# A minibinder against type-4 uracil-DNA glycosylase

The target was type-4 uracil-DNA glycosylase: MGREINNIVEILNFYKTLGFNELPQGFIQSLFGQNCVSASPLHYNESSKNVKSLMEILNEEIKKCKKCPLSNSRKNPVCGEGNINAKLMFVGEAPGVDEDLQGRPFVGEAGKLLTSLIEKMGFKREDVYITNTVKCHPPMNRDPFESEISTCFDYLKREIEIISPQVIISLGKVATYTLMGMNGKLKDLHISKLRGKVFPYNQIPVIPTFHPAYLLRNKKDKWLTWEDAQEALRRLR

The starting binder was: DQEDRNYEIAKRTLMRLRRRYKRTGVFPYREIKEQVKPYLPPEQHFFVDDVDPSDPGELQNLMNFLSFFLLTDEEDEALN

The two are predicted to dock like this:
Amino acid sequence: MGREINNIVEILNFYKTLGFNELPQGFIQSLFGQNCVSASPLHYNESSKNVKSLMEILNEEIKKCKKCPLSNSRKNPVCGEGNINAKLMFVGEAPGVDEDLQGRPFVGEAGKLLTSLIEKMGFKREDVYITNTVKCHPPMNRDPFESEISTCFDYLKREIEIISPQVIISLGKVATYTLMGMNGKLKDLHISKLRGKVFPYNQIPVIPTFHPAYLLRNKKDKWLTWEDAQEALRRLR
Amino acid sequence: DQEDRNYEIAKRTLMRLRRRYKRTGVFPYREIKEQVKPYLPPEQHFFVDDVDPSDPGELQNLMNFLSFFLLTDEEDEALN
């Protein structure tokens, strides 16, 4: 079910089965352009020090960011949180009201459900890395616009580069849309059809699933997210 | 409706079995199969049936699934 997509023909066919009939310019290059051979061998001590410094720099940029209109309405920009060397990373949509007030990701009711899932997967919350696609709370909890997603994506891209997780779980359509390359329109993406279908982001397996906020309203679908979590576990070394 | 009633029966039964398990140390696999499984949607029955009851890790994973699926975080914490 969550089979890794290993070659370009399988990747293209996967996108075709999801209804994407055309690819943006540069899509093929994005699949192969992140051949990180020269960056992969990390020195034990230097890697830890460099990763921490890079994350500190990134977080300071996020805290000062005014690149999109959400900076005018947010109370606190919300950086990612957790282990900067995590093997497992969770990417959500955007901060809600509780996250905006506290400056931390996934601390409201959806965050409590996510924490429960993480613990039942056998991790402490602090052993994984948790972030959102968009770092600022959209007014009235509206979905983020595609322009806001694309403007904010550089931060998520850099988080993934710094963390270098073995597996990413994308929580909901916004995170999945973004990590798939923002192809087509967000409104046309159906997370129920994508969940459990593993795809690569820079050679890292991404496992889409329902956002915890959806599961709060649709508790009978929690077993599907449980299945997706088990697929993530199978891919950890 | 019938699904909501089934869910509530499964939940109450699981809570009762978890309390007994905490008190006795005896994992209630037989009771899960007989008293919880019939109230789960059929597509989830394999979570119960595909368990090796001699493997403590598989039994714990079964309990983790049922607790995640059936209980709120508050109910789950209250039973720990």

All structures and outcomes described here were predicted by computer, and none has been verified by experiment.

## Helix 4 and the target's tryptophans

The first mutant carried F69→Y in the binder's helix 4, where F69 lay against target K220, K222 and W223. Judged against the starting design, its predicted hold on the target was far firmer, and it became the baseline, the best design so far and the one on which further substitutions were made. Y69 kept the same neighbours, so the contacts did not explain the gain. A ring tipped with a hydroxyl may have better suited a site bordered by lysines.

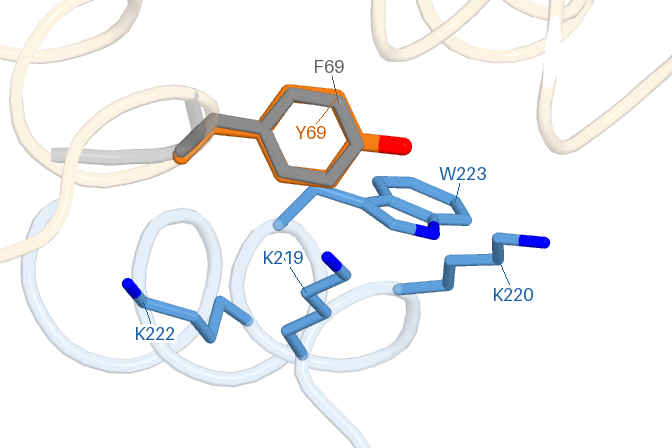
Binder F69→Y beside target K219, K220, K222 and W223, with the old side chain in gray, the new one in orange and target residues in blue. The close-ups each come from a single predicted structure, whose polar contacts are dashed; the text goes by what most predictions agree on, which may be fewer bonds.

The next mutant combined D4→L and F65→L. In helix 1, D4 had formed a salt bridge with target K220, while F65 had rested on target W223 and W226. This binder was predicted to bind far more weakly than the baseline and was set aside. L4 only grazed target K219, and L65 reached W226 but not W223. Binder F47 gained contact with target E227, but binder E43, N64 and Y69 parted from target W223, W226 and K222, respectively. The missing charge, the missing ring or both could have been responsible.

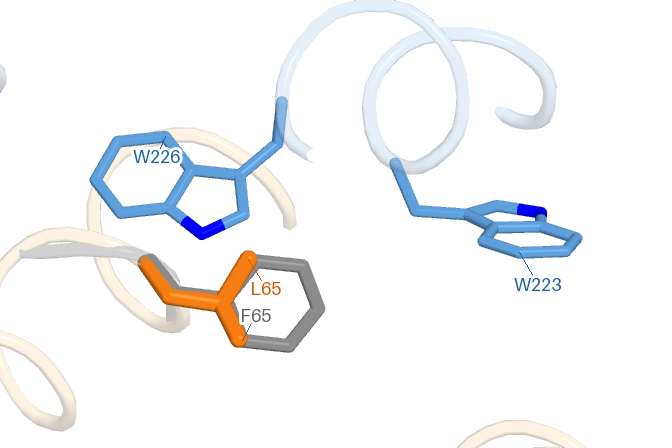
Binder F65→L beside target W223 and W226.

N64→Q and Y69→W were tried together. N64 had hydrogen-bonded to the backbone of target K120 and touched K120 and W226, and Y69 had met target K220, K222 and W223. The mutant's affinity was estimated to be far below that of the baseline, which stayed in place. No reliable bound arrangement emerged. Both side chains had grown, so crowding was plausible, but their effects could not be separated.

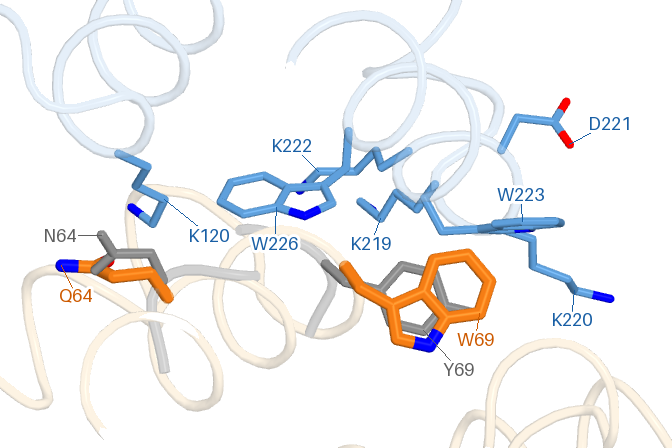
Binder Y69→W and N64→Q among target K120, K220, K222, W223 and W226.

F68→V altered a residue that nestled among target L113, L117, K120, K222 and W226 and made a backbone hydrogen bond to K222. The modelled hold was far looser than the baseline's, and F68 was retained. The mutant could not be placed on the target with confidence. Valine, short and branched at its β-carbon, probably could not fill the space the ring had occupied, and it may also have suited the helix less well.

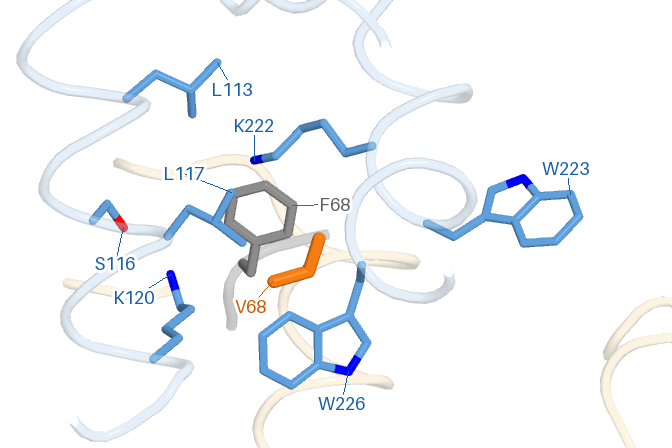
Binder F68→V among target L113, L117, K120, K222 and W226.

## Helices 1, 4 and 5

Y7→F was paired with D73→P. Y7 had leaned on target K219, and D73, in helix 5, had hydrogen-bonded to target S116 and the backbone of L113. This binder was predicted to bind more strongly than the baseline, and both substitutions were carried forward.

F7 still met target K219, while P73 lay against L113 and S116 without the former hydrogen bonds. Binder L71 gained a backbone hydrogen bond to target K222, and binder F47 met target E227. Target K120 lost contact with binder F68 and came near the like charge of binder R18. Proline may have steadied the start of its helix while offering the target a nonpolar surface, although neither substitution was tested alone.

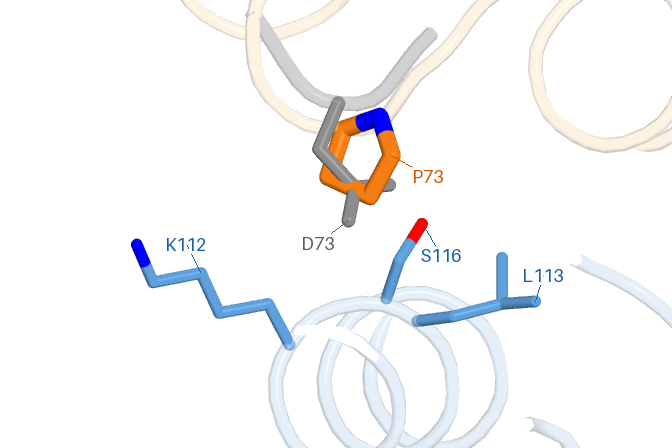
Binder D73→P beside target K112, L113 and S116.

The following mutant carried D1→E and F7→L. The terminal D1 had only brushed target K220, whereas F7 had rested on K219. Estimated affinity fell far below the baseline's, and neither substitution was kept. The complex was too uncertain for new contacts to be assigned. Loss of the ring seemed the likelier cause, since the other change preserved the charge of a marginal residue.

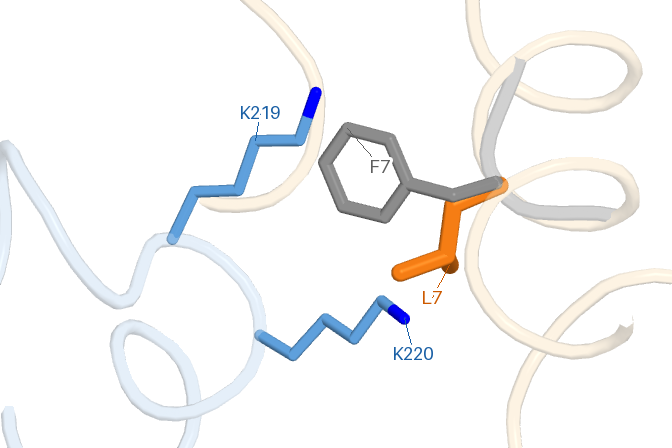
Binder F7→L near target K219 and K220, with the mutant superimposed on the earlier design's pose.

F7→Y was then combined with F68→I. F7 had touched target K219, and F68 had contacted target L113, L117, K222 and W226. Against the baseline, the computed hold was far looser, and the pair was dropped. Y7 stayed on K219. I68 preserved the backbone hydrogen bond to target K222 and touched S116, L117 and W226, but no longer fitted against L113 or K222. Binder P73 also reached target K112.

The result agreed with the valine mutant in suggesting that a branched aliphatic side chain was a poor replacement for the ring at position 68. The restored tyrosine may have contributed as well.

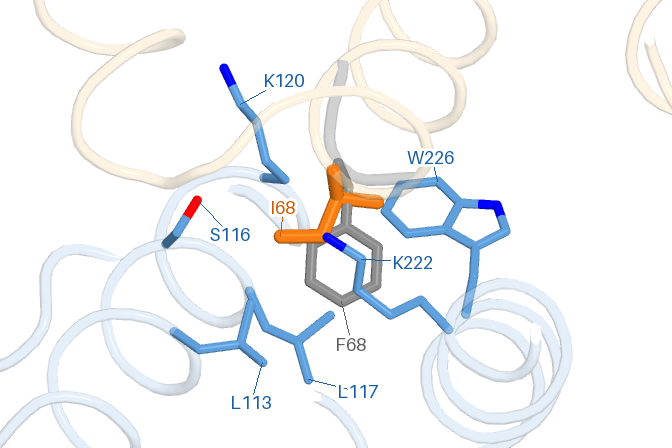
Binder F68→I among target L113, S116, L117, K222 and W226.

## Helix 3 beside target W223 and E227

Q44→L and F47→Y both lay in the binder's helix 3. Q44 had contacted target W223, and F47 had spanned W223, W226 and E227. This binder was expected to bind about as strongly as the baseline, which was left unchanged. L44 remained on target W223, and Y47 kept the tryptophan contacts while hydrogen-bonding to E227. Binder E43 lost target W223, and binder P73 gained target K112. The new hydrogen bond brought no evident net benefit, perhaps because it merely replaced bonds to water.

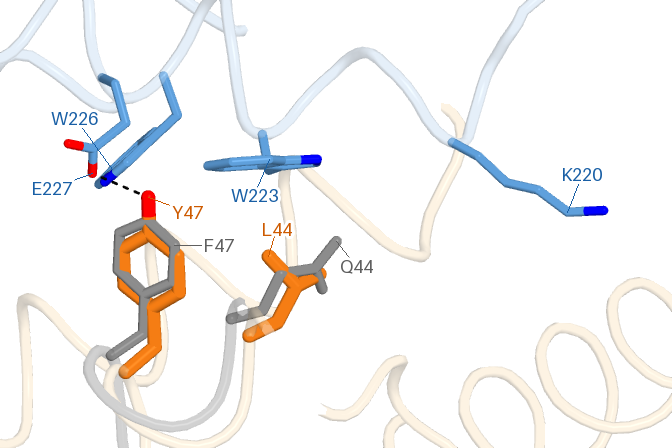
Binder F47→Y and Q44→L beside target K220, W223, W226 and E227.

F46→I replaced a ring that had lain against target E227. Affinity was estimated to be close to the baseline's, and the substitution was not adopted. I46 made no persistent contact with the target, which suggested that the meeting of phenyl ring and glutamate had been worth little.

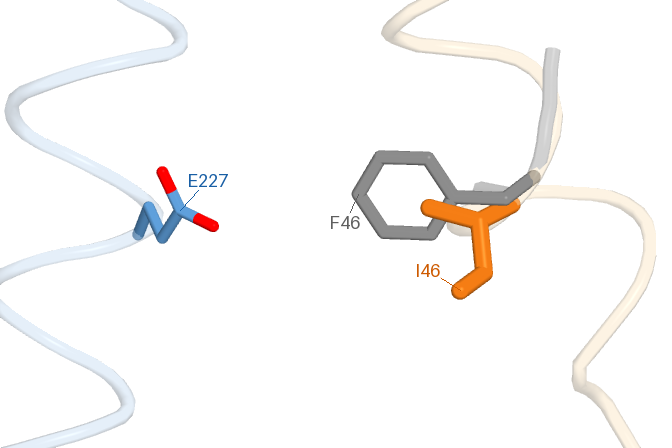
Binder F46→I beside target E227.

## The target surface from K219 to W226

F7→D and F65→L changed the binder rings that had covered target K219 and the W223 and W226 pair, respectively. The predicted hold was far looser than the baseline's, and both rings were retained. D7 found no lasting partner despite the nearby lysines, and L65 again reached only target W226. Binder E43 lost target W223, and binder F47 lost W226. Both mutants containing L65 had thus fared badly, which cast suspicion on it, but each also carried another substitution.

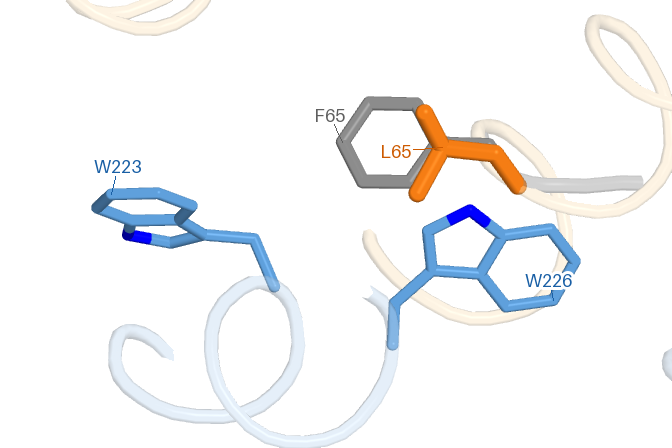
Binder F65→L with target W223 and W226.

K33→R was tested with Q44→A. K33, in helix 2, had no stable contact with the target, while Q44 touched target W223. This binder was modelled as binding about as strongly as the baseline and did not replace it. R33 remained unengaged, A44 still met W223, and binder E3 gained a packing contact with target K220. Position 44 appeared tolerant, since glutamine, leucine and alanine had all appeared in comparable designs.

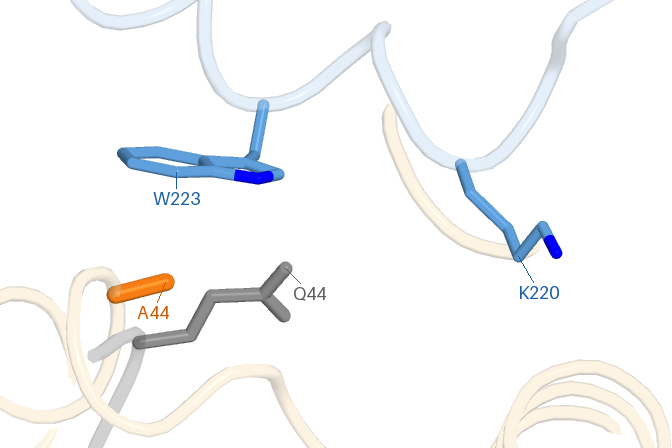
Binder Q44→A beside target K220 and W223.

F7→M changed only the residue resting on target K219. The mutant's estimated affinity was far lower than the baseline's, so it was discarded. It yielded no trustworthy binding geometry. As a lone substitution, it showed that position 7 mattered in its own right. A flat, rigid ring probably supported the lysine's hydrocarbon stem in a way that flexible methionine could not.

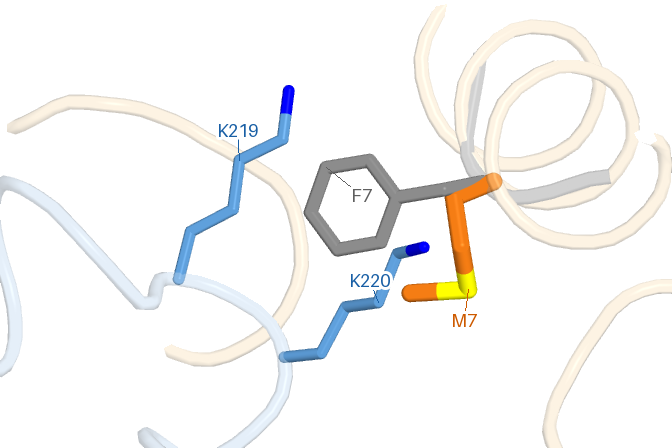
Binder F7→M near target K219 and K220, with the mutant overlaid on the earlier design's pose.

Y69→W was next made alone, at the tyrosine that adjoined target K220, K222 and W223. Compared with the baseline, its computed hold was far looser, and Y69 stayed. W69 touched target K222 and W223 but traded packing against K220 for a hydrogen bond to its backbone. Binder F7 gained target K220, while binder E43 lost target W223. The bulkier indole may have nudged its neighbours out of their best fit.

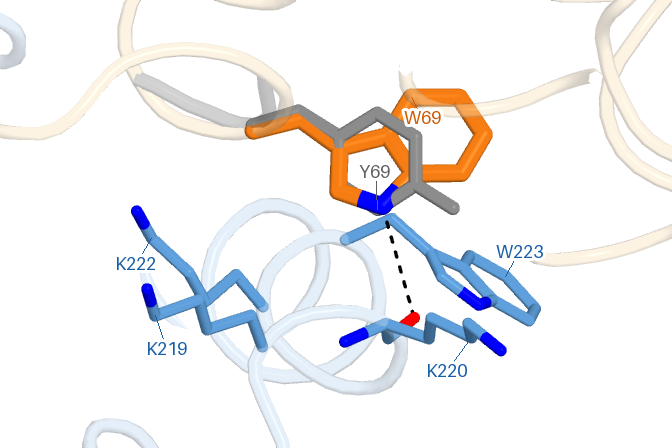
Binder Y69→W among target K219, K220, K222 and W223.

## The rim and its surroundings

E3→D accompanied F46→H. E3 had formed a salt bridge with target K220, and F46 had leaned on target E227. This binder was predicted to bind more strongly than the baseline and took its place. D3 and H46 made only glancing contact with those same partners, so the contacts did not account for the gain. A more polar residue may have been preferable beside the glutamate, but neither substitution could be credited alone.

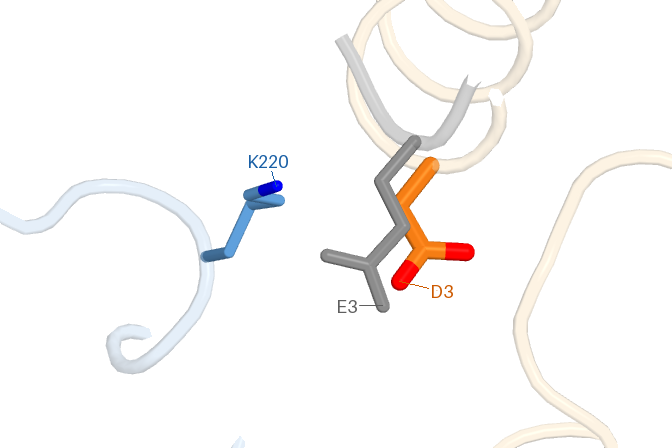
Binder E3→D beside target K220.

E58→D shortened a helix 4 side chain that had no sustained contact with the target. Estimated affinity was close to that of the baseline, which was kept. D58 likewise made no lasting contact, consistent with a conservative change outside the interface.

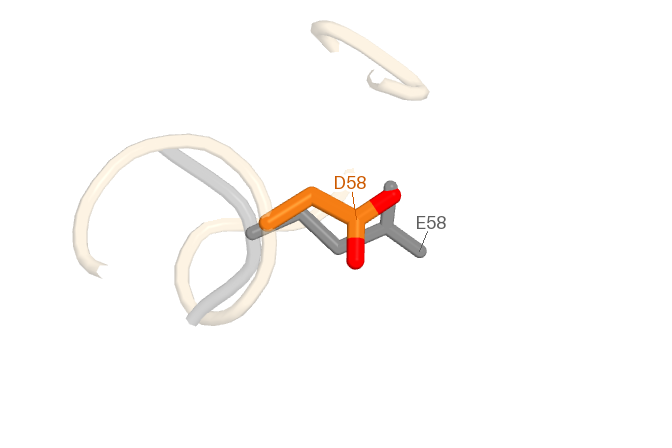
Binder E58→D, with no target residue near enough to be drawn.

## The interface as a whole

The best design carried E3→D, Y7→F, F46→H, F69→Y and D73→P. It was predicted to bind far more strongly than the starting design, through a confidently modelled interface.

Its sequence was: DQDDRNFEIAKRTLMRLRRRYKRTGVFPYREIKEQVKPYLPPEQHHFVDDVDPSDPGELQNLMNFLSFYLLTPEEDEALN

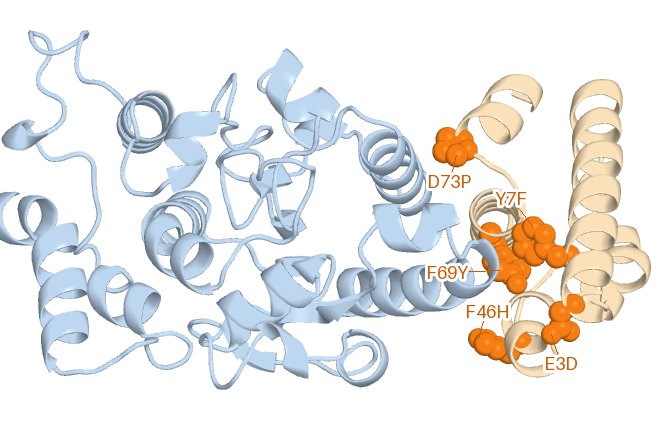
The final complex, with the target in pale blue, the binder in pale orange and side chains that differ from the start as orange spheres.

The predictions favored aromatic side chains laid over the target's tryptophans, leucines and lysine stems. Single substitutions gave the clearest evidence for three binder positions: phenylalanine at 68 against target L113, L117, K222 and W226; tyrosine at 69 against target K220, K222 and W223; and a ring at 7 against target K219. Binder F47 and F65 also covered target W223 and W226, although neither was varied alone.

Around this core, binder D4, E8 and D76 formed salt bridges with target K220, K219 and K120, respectively, and binder N64 and L71 added hydrogen bonds. Their individual worth was not isolated. Proline at 73, aspartate at 3 and histidine at 46 were each favored as part of a pair, while positions 33, 44 and 58 tolerated the changes tried.

The predictions argued against aliphatic replacements for the rings at 7, 68 and probably 65, and against enlarging position 69 to tryptophan. A ring of suitable size appeared to matter more to this target than an added hydrogen bond.